# Refining a Minibinder Against an Octopus C2 Domain, One Round at a Time

The target is a C2 domain-containing protein from Octopus, and the sequence used here may be only one domain of it. The binder is a 92-residue minibinder built from helices. Everything below, structures and outcomes alike, comes from computation; nothing has been tested in an assay.

Target sequence: MKLGFIVTKGQLEISVITAHGLSRPDKSVPQETYVKTYLMQGNKTMQKKKTSVNKEGVNPSYREKIKYSACNALGRHLKINVWEKQKTFDKKVCLGEIVVKLENLDLSRHTVGWYQLFSPGATDMSSDEAFSHW

Starting design: MDEFKKELLRAIREEAPKDISEFEKLLEEKMSKYKLGKVSKEKFKELGKNLVLVFLNVNPKYPKGSKEKFKKLIEKSAKIFKKLYEKFVLNQ

Predicted structure:
Amino acid sequence: MKLGFIVTKGQLEISVITAHGLSRPDKSVPQETYVKTYLMQGNKTMQKKKTSVNKEGVNPSYREKIKYSACNALGRHLKINVWEKQKTFDKKVCLGEIVVKLENLDLSRHTVGWYQLFSPGATDMSSDEAFSHW
Amino acid sequence: MDEFKKELLRAIREEAPKDISEFEKLLEEKMSKYKLGKVSKEKFKELGKNLVLVFLNVNPKYPKGSKEKFKKLIEKSAKIFKKLYEKFVLNQ
Repeated sequence: MKLGFIVTKGQLEISVITAHGLSRPDKSVPQETYVKTYLMQGNKTMQKKKTSVNKEGVNPSYREKIKYSACNALGRHLKINVWEKQKTFDKKVCLGEIVVKLENLDLSRHTVGWYQLFSPGATDMSSDEAFSHW
Repeated sequence: MDEFKKELLRAIREEAPKDISEFEKLLEEKMSKYKLGKVSKEKFKELGKNLVLVFLNVNPKYPKGSKEKFKKLIEKSAKIFKKLYEKFVLNQ
């Protein structure tokens, strides 16, 4: 997934640009997707925002910006999920997740790159468990 | 230590190590040229968690997969950082 990050005029700007090769867990092709960002403090969701629904399926071009106050972003991380819109209101399908620690970015300039989508929750506890054994 | 972390993060993004072996070689090369001094185990673990996250974020070879594949990569990375801690922090 192609993302951009910058802080300008006191705002954290997340450019949600495009995704390539989206698939459901069963490898079938999604149709209608959107991106949802969660501003996280530890395990707590402080804020969440989303893009419009995109109908391009496998390789959506979102080209949307999501903004947070920069002062609210300090010391926090983002979860960035790709969701498939369902025809019913009772079930969402998550197609992938990206976790980004803001401290690991150069936010003084527009940093654009490709980020690998992982299974939802894959990044939540795995590193703490693995590093706890030494 | 913060400047070394920034240098490592930049190196990972620019060189884009393709697999866990290239990731380890990159880390060993950078750490052999930098004097880490006395670093607590906890601080070194936190460095390791941040570097692994960035390595996985930018690495296209590790496609979206099962939690098991992701977990195995993290476990291998943790073992690498344990070896690096013993080699470059404890054995000075």

In the starting model, three of the binder's helices share the work. On helix 1, K5 forms a salt bridge with the target's E103, while L9 and R13 meet N104. Helix 3 runs across the middle: K41, F44 and K45 gather around W134, K49 pairs with D128, E46 and N50 reach K101, and N57 hydrogen-bonds with the backbone of the target strand at V99 and Q116. Helix 4 lays F70, I74, A78 and F81 along the greasy side of a target helix, with K82 and Y85 at W134. The loop between helices 3 and 4, residues 60 to 65, passes close to target residues 116 to 119.

Each round tries one or more edits on the current lead, the best design so far. Before reading each outcome, try to guess it from the contacts.

## Round 1: P60G and G65M

Both edits fall in the binder's loop. P60 only grazes the target's Q116. G65 has no side chain to offer, but its backbone hydrogen-bonds to S119.

If P60G and G65M are made, the binder is predicted to bind the target better, so both are carried forward. M65 now rests against the target's Q116 and F118, and its backbone pairs with L117 and S119. G60 still makes only glancing contact. The likely reason is the new nonpolar surface at 65, though the two edits are not separated.

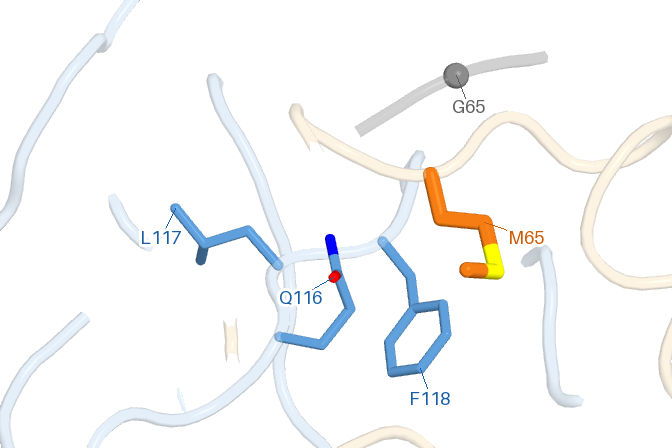
G65M in close-up, with the old side chain in gray, the new one in orange and the target's Q116, L117 and F118 in blue. Only one of the repeated predictions is pictured each time, with dashes for its possible hydrogen bonds; the description keeps to bonds found in a majority of the models.

## Round 2: L9Y, E46D, E75M and A78G

On helix 1, L9 rests against the target's N104. On helix 3, E46 forms a salt bridge with K101. On helix 4, E75 just brushes A130, and A78 sits snugly on A130 and F131.

For the variant with L9Y, E46D, E75M and A78G, predicted target affinity is lower than the current lead's, and the lead stands. The model settles on no trustworthy complex, so there are no new contacts to read. A78G removes a small nonpolar contact and glycine tends to loosen helices, which may contribute, but four edits together leave the blame unassigned.

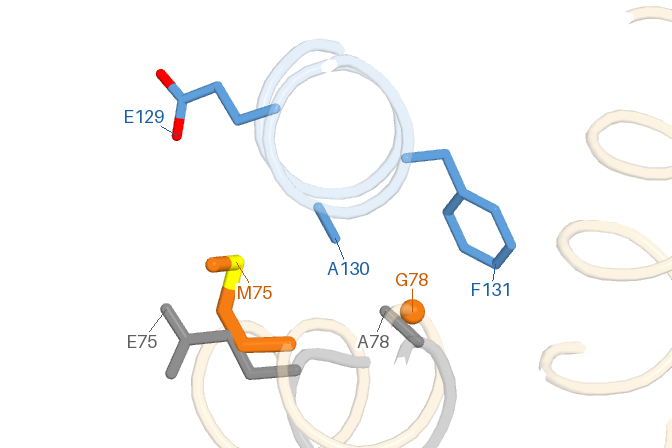
A78G and E75M in close-up, beside the target's E129, A130 and F131.

## Round 3: Y85F

Y85, on helix 4, lies against the target's W134. The edit removes its hydroxyl and keeps the ring.

The Y85F change is predicted to be neutral for binding, and Y85 stays. F85 still lies against W134, while I74 loses its contact with F131. Probably the aromatic ring does most of the work here, and the hydroxyl adds little.

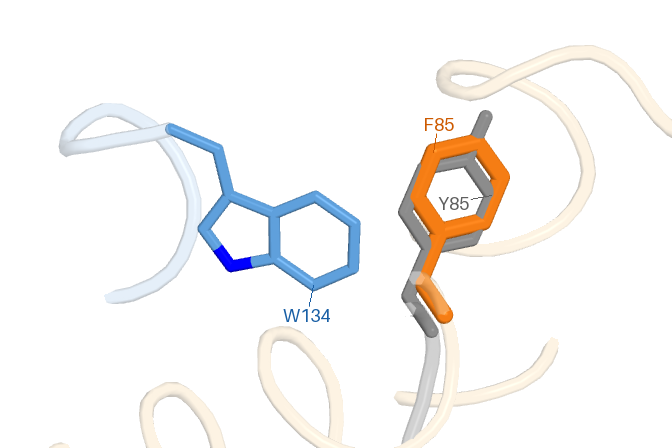
Y85F in close-up, beside the target's W134.

## Round 4: M65F

M65, in the loop, rests on the target's Q116 and F118, with its backbone paired to L117 and S119. The edit swaps a flexible nonpolar chain for a rigid aromatic one.

On this prediction, M65F would make binding weaker, so M65 remains. F65 keeps nearly all the same contacts, and the only other loss is I74's touch on F131. The contacts hardly explain the drop; the bulk and stiffness of the ring may suit this spot less well.

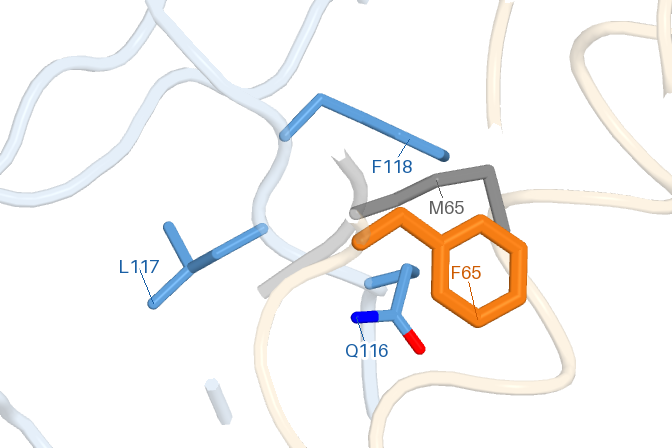
M65F in close-up, beside the target's Q116, L117 and F118.

## Round 5: K67V and E75R

Both edits are on helix 4. K67 lies along the target's A122, and E75 brushes A130. The first edit trades a long charged chain for a short nonpolar one; the second reverses a charge.

If K67V and E75R are made, the binder is expected to bind the target worse, and neither is kept. V67 only skims S119 and A122, R75 does no more than E75 did, and I74 again loses F131. Valine's shorter reach is a plausible factor, but the pair is not separated.

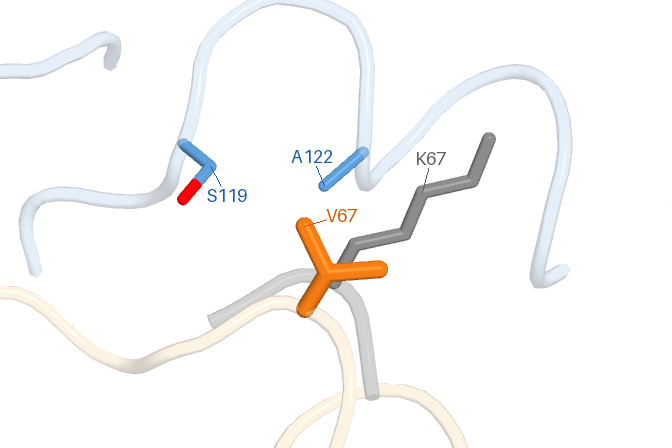
K67V in close-up, beside the target's S119 and A122.

## Round 6: K45Y and S77F

K45, on helix 3, rests on the target's F131 and W134, and its side chain hydrogen-bonds to the backbone of F131. S77, on helix 4, has no lasting contact with the target. Both edits bring in aromatic rings.

For the variant with K45Y and S77F, predicted target affinity is lower than the current lead's, so the lead is unchanged. Both new rings touch W134, but Y45 gives up F131 and its hydrogen bond, and the binder's F44 and Y85 lose W134. The new rings may be crowding out a contact that already worked, though which edit matters more is unknown.

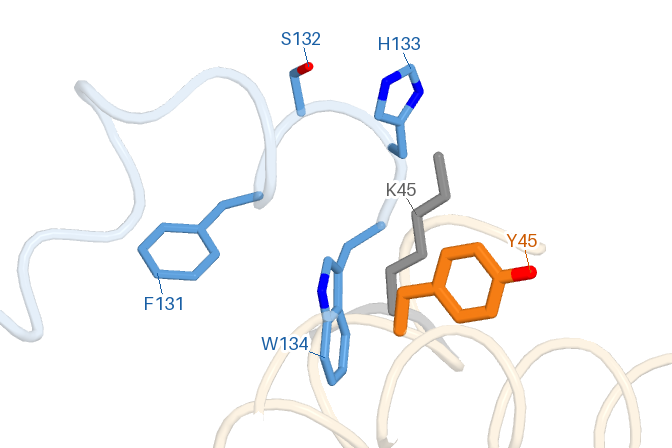
K45Y in close-up, beside the target's F131, S132, H133 and W134.

## Round 7: K61D

K61 sits in the loop, barely in reach of the target's Q116. The edit turns a positive charge negative.

The K61D change is predicted to be neutral for binding, and K61 stays for now. D61 gains a backbone hydrogen bond to Q116, while L56 on helix 3 loses its contact with F118. A small gain and a small loss may cancel out.

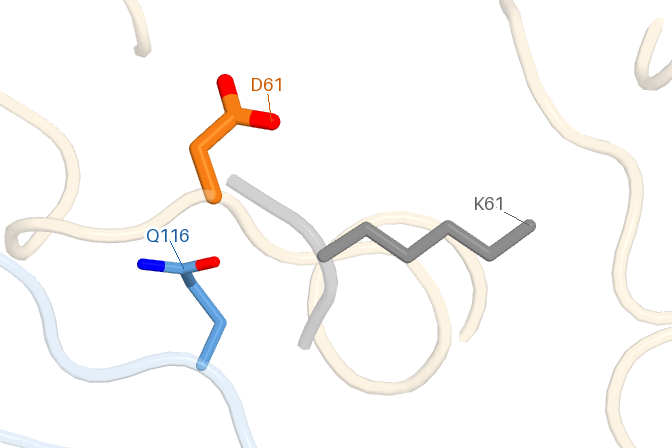
K61D in close-up, with the old binder laid onto the new pose beside the target's Q116.

## Round 8: K41L and K64Y

K41, on helix 3, lies against the target's W134. K64, in the loop, stretches over L95, L117, F118 and S119, and its side chain hydrogen-bonds to the backbone of L95.

On this prediction, K41L and K64Y together would make binding no different, and neither is adopted. L41 still covers W134. Y64 keeps F118 and S119 and hydrogen-bonds with S119, but gives up L95 and L117. Both spots seem to tolerate a less polar side chain, unless one edit is hiding the other's effect.

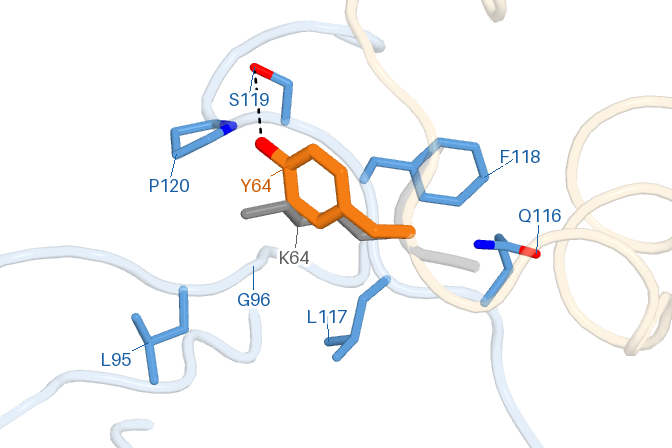
K64Y in close-up, beside the target's L95, G96, Q116, L117, F118, S119 and P120.

## Round 9: L9I, L53Q, N57Q and K61Y

L9 rests on the target's N104 and L53 on V99. N57's side chain hydrogen-bonds to the backbone of V99, its backbone pairs with that of Q116, and it also touches Y115. K61 grazes Q116.

If L9I, L53Q, N57Q and K61Y are made, the binder is predicted to bind the target worse, and all four are dropped. The model again gives no reliable complex, so no contacts can be compared. Putting polar glutamine in place of L53 costs a nonpolar contact, and N57Q disturbs a well-bonded site; either could contribute.

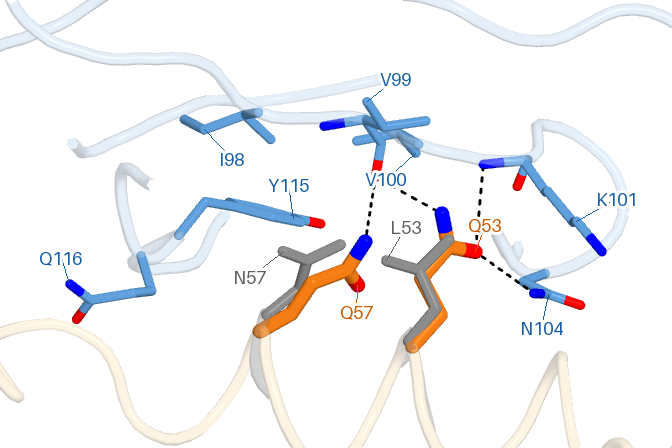
N57Q and L53Q in close-up, beside the target's I98, V99, V100, K101, N104, Y115 and Q116.

## Round 10: N50D, K64Q and I74V

N50, on helix 3, hydrogen-bonds with the target's K101 and E103 and touches N104. K64 reaches over the loop residues from L117 to S119 and bonds to the backbone of L95. I74, on helix 4, rests on S126, S127, A130 and F131.

For the variant with N50D, K64Q and I74V, predicted target affinity is higher than the current lead's, and all three edits are carried forward. D50 forms a salt bridge with K101, although it also sits near the like-charged E103. Q64 keeps L117, F118 and S119, and V74 keeps only S127. The new charge pairing with K101 is a reasonable candidate, but no single edit can claim the gain.

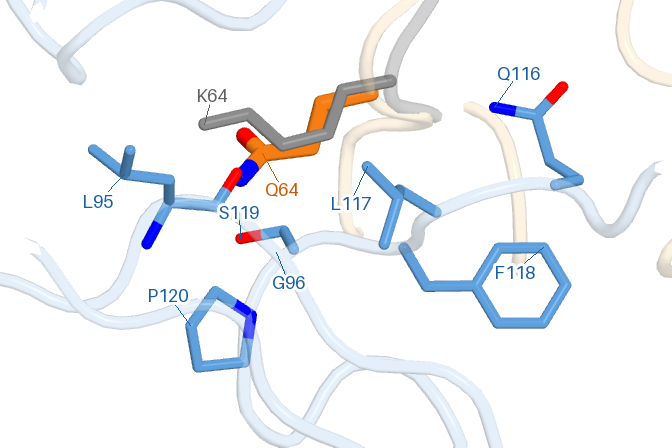
K64Q in close-up, beside the target's L95, G96, Q116, L117, F118, S119 and P120.

## Round 11: N59Q

N59 is near the end of helix 3, and only lightly touches the target's Q116. The edit keeps the same amide group on a chain one carbon longer.

The N59Q change is predicted to help binding by a large margin, and Q59 joins the current lead. Yet its contact with Q116 looks as slight as before. The contacts do not explain so large an effect.

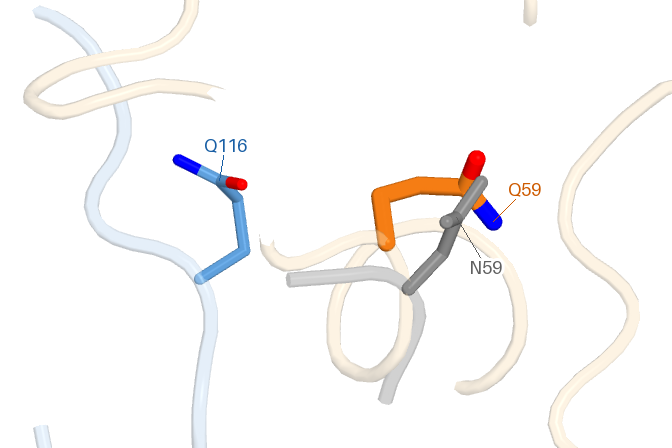
N59Q in close-up, beside the target's Q116.

## Round 12: K61D and Q64I

Both edits are in the loop. K61's backbone now hydrogen-bonds to the target's Q116. Q64 rests on G96, F118 and S119, with its side chain bonded to the backbone of L95.

On this prediction, K61D and Q64I would make binding no different, so the lead keeps K61 and Q64. D61 holds the same backbone bond. I64 gives up the bond to L95 and lies on L117, F118 and S119. Nonpolar contact may be making up for the lost hydrogen bond.

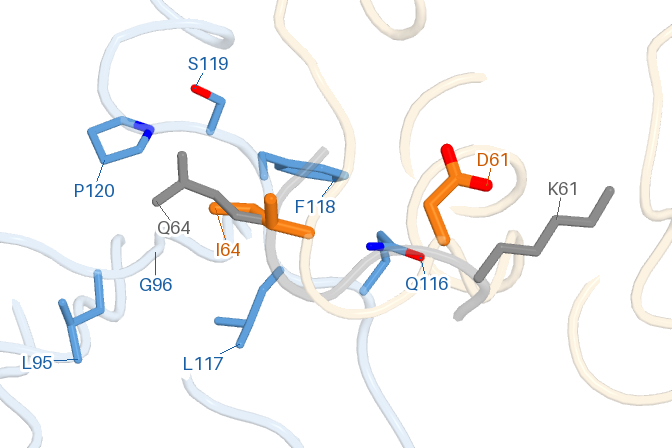
Q64I and K61D in close-up, beside the target's L95, G96, Q116, L117, F118, S119 and P120.

## Round 13: V52T, K61D, Y62Q and Q64I

The previous pair returns with two more edits. V52, on helix 3, rests against the target's F131. Y62, in the loop, lies on Q116 and hydrogen-bonds to it through its backbone. K61 and Q64 start as they did in the last round.

If V52T, K61D, Y62Q and Q64I are made, the binder is predicted to bind the target better, and all four are carried forward. D61 now hydrogen-bonds with H20 and rests on H20 and W114, while I64 covers L117, F118 and S119. T52 and Q62 touch the target less than their predecessors did. Since K61D and Q64I alone change little, the gain seems to need V52T, Y62Q or both, but the contacts don't show why.

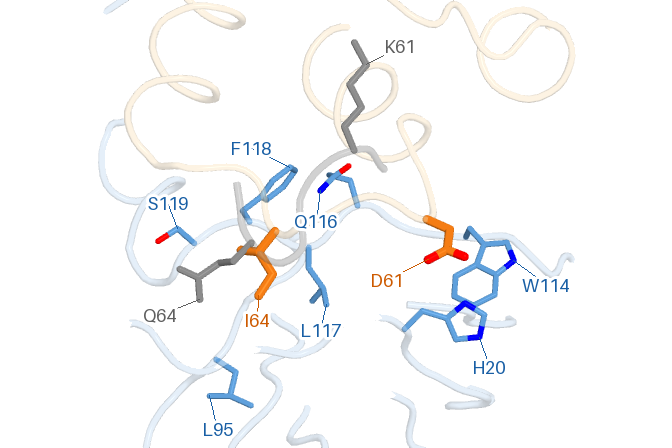
Q64I and K61D in close-up, beside the target's H20, L95, W114, Q116, L117, F118 and S119.

## Round 14: T52L

T52 skims the target's F131 from helix 3. The edit replaces a small, partly polar side chain with a larger, fully nonpolar one.

For the T52L variant, predicted target affinity is far lower than the current lead's, and T52 stays. L52 has no lasting contact with the target. Losing so light a touch hardly accounts for so large a drop; leucine's extra bulk may fit poorly here.

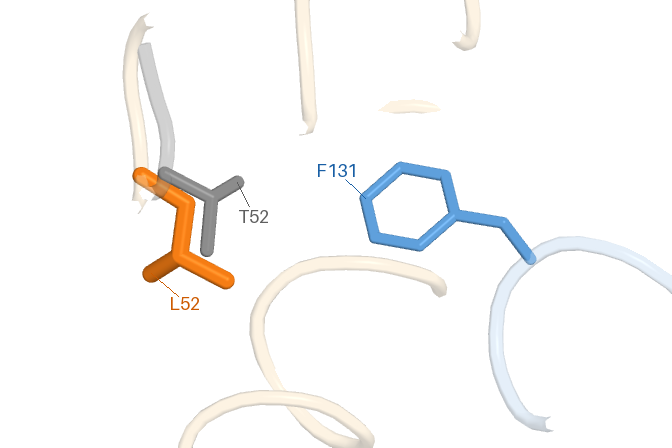
T52L in close-up, beside the target's F131.

## Round 15: Q59M and F70R

Q59, on helix 3, now rests on the target's Q116. F70, on helix 4, covers F118, A122 and T123. One edit removes an amide, and the other replaces an aromatic ring with a charged chain.

The Q59M and F70R changes together are predicted to be neutral for binding, and neither is kept. M59 loses Q116, while R70 touches the same three residues as F70. D61 leaves H20 and W114 for a backbone bond to Q116. Arginine's long chain can probably cover the nonpolar patch much as phenylalanine does, though offsetting effects are possible.

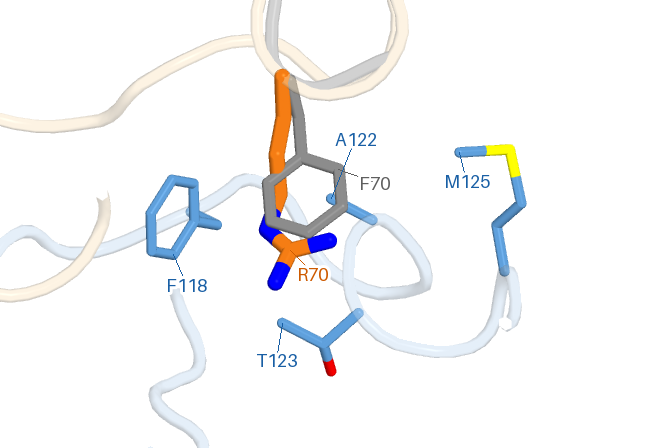
F70R in close-up, beside the target's F118, A122, T123 and M125.

## Round 16: N57Q, Q62L, M65I and E75R

N57 holds the target strand through V99, Y115 and Q116. Q62 grazes Q116, M65 rests on Q116 and F118, and E75 brushes A130.

On this prediction, N57Q, Q62L, M65I and E75R would make binding much weaker, and the lead is unchanged. Q57 keeps its hydrogen bonds but loses Y115. I65 keeps M65's contacts, and L62 and R75 still touch only lightly. Elsewhere, L53 loses V99, Q59 loses Q116 and D61 loses its bond with H20. The longer side chain at 57 may disturb its surroundings, but four edits share the result.

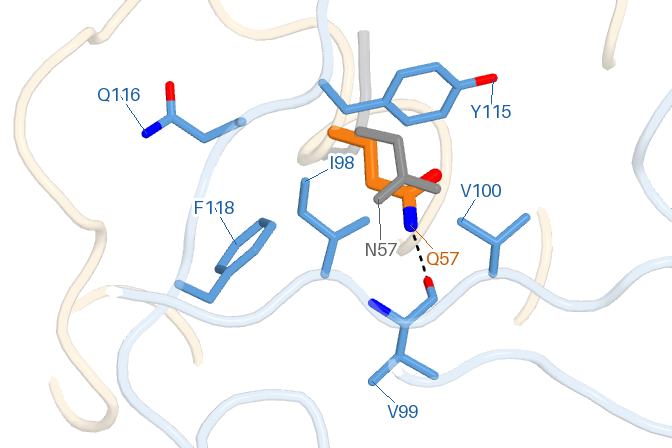
N57Q in close-up, beside the target's I98, V99, V100, Y115, Q116 and F118.

## Round 17: K82Y

K82, on helix 4, rests on the target's W134. The edit replaces its charged chain with an aromatic ring.

If K82Y is made, the binder is predicted to bind the target equally well, and K82 stays. Y82 still covers W134, and F81 now joins it there. D61 again swaps H20 and W114 for a backbone bond to Q116. W134 probably accepts either a long lysine chain or a ring at this position.

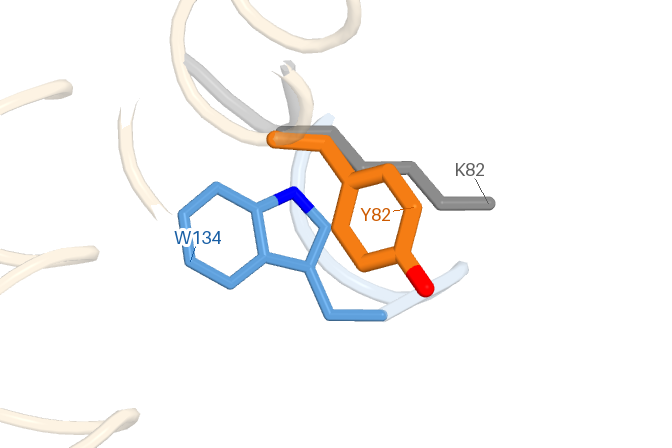
K82Y in close-up, beside the target's W134.

## Round 18: L9M, D61E, E75R and A78F

L9 rests on the target's N104, D61 bonds with H20 and touches W114, E75 brushes A130, and A78 fits against A130 and F131.

For the variant with L9M, D61E, E75R and A78F, predicted target affinity is far lower than the current lead's, and nothing is carried forward. F78 gains W134, but M9 and R75 lose the target, and E61 only grazes Q116. On helix 1, K5 and R13 also lose their contacts, while K30 takes up E103. A bulky ring in place of alanine may push the helices out of position, though the edits are not separated.

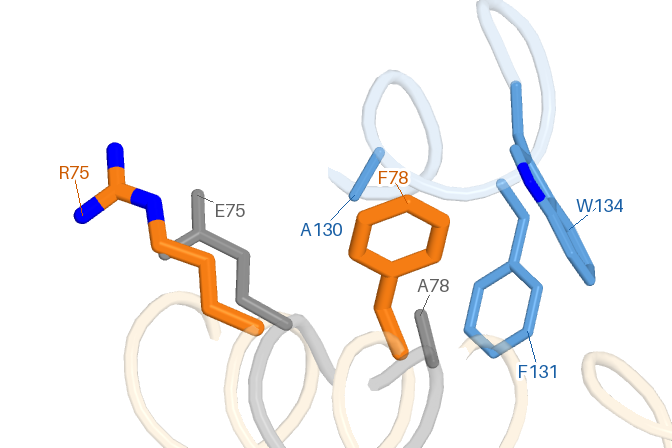
A78F and E75R in close-up, beside the target's A130, F131 and W134.

## Round 19: K71R

K71, on helix 4, has no lasting contact with the target. The edit keeps the positive charge on a bulkier group.

The K71R change is predicted to hurt binding badly, so K71 stays. The model yields no dependable complex to compare. With the charge unchanged and no contact to lose, the interface offers no explanation.

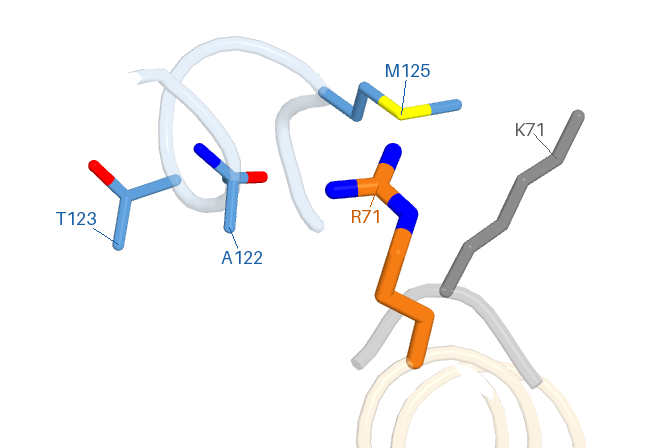
K71R in close-up, with the variant laid onto the earlier design's pose beside the target's A122, T123 and M125.

## The final design

The current lead after this round is the one from round 13, and it is the best design overall. It differs from the start by N50D, V52T, N59Q, P60G, K61D, Y62Q, K64I, G65M and I74V, and is predicted to bind far better.

Final design: MDEFKKELLRAIREEAPKDISEFEKLLEEKMSKYKLGKVSKEKFKELGKDLTLVFLNVQGDQPIMSKEKFKKLVEKSAKIFKKLYEKFVLNQ

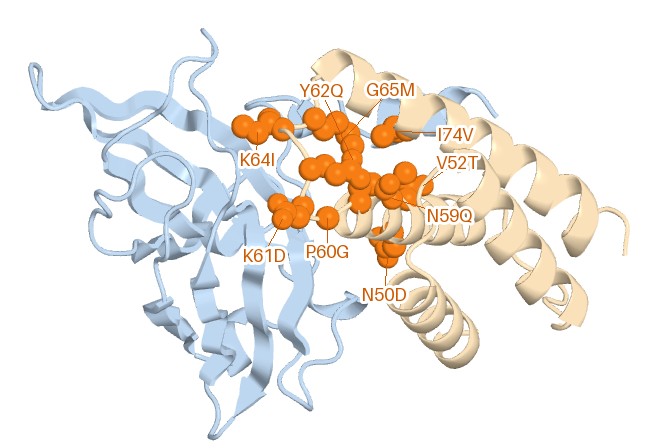
The whole final complex, with the target in pale blue, the binder in pale orange and the side chains that differ from the start shown as orange spheres.

## What this target wants from a binder

The predictions favor a loop that lies closely along target residues 116 to 119. Position 65 favors flexible, nonpolar methionine over phenylalanine, a comparison made on its own. Position 64 is more forgiving: lysine, glutamine, tyrosine and isoleucine all appear in designs that hold their level or improve. At 61, aspartate can reach H20, but that contact comes and goes without a clear change in predicted strength, so it looks optional.

On helix 3, glutamine is strongly favored over asparagine at 59, for reasons the contacts don't reveal, and threonine over leucine at 52. N57 is best left alone, since both groups of edits containing N57Q do worse. An acid at 50 suits K101, with the caution that E103 is close by and that N50D arrived with other edits. K5 and K49, positive chains facing E103 and D128, are sensible to keep, though neither was varied.

W134 wants to be covered, and is relaxed about how: phenylalanine at 85 and tyrosine at 82 each serve about as well as the originals. K45 deserves more care, because it also bonds to the target's backbone. Along helix 4, small alanine at 78 looks well matched to A130 and F131, as groups containing either glycine or phenylalanine there do worse, but neither was tried alone.

The things to avoid are extra bulk where the fit is already close, polar groups in place of working nonpolar contacts such as L53, and the assumption that a residue away from the interface is free to change. K71R is the reminder: it touches nothing on the target, yet its predicted cost is large.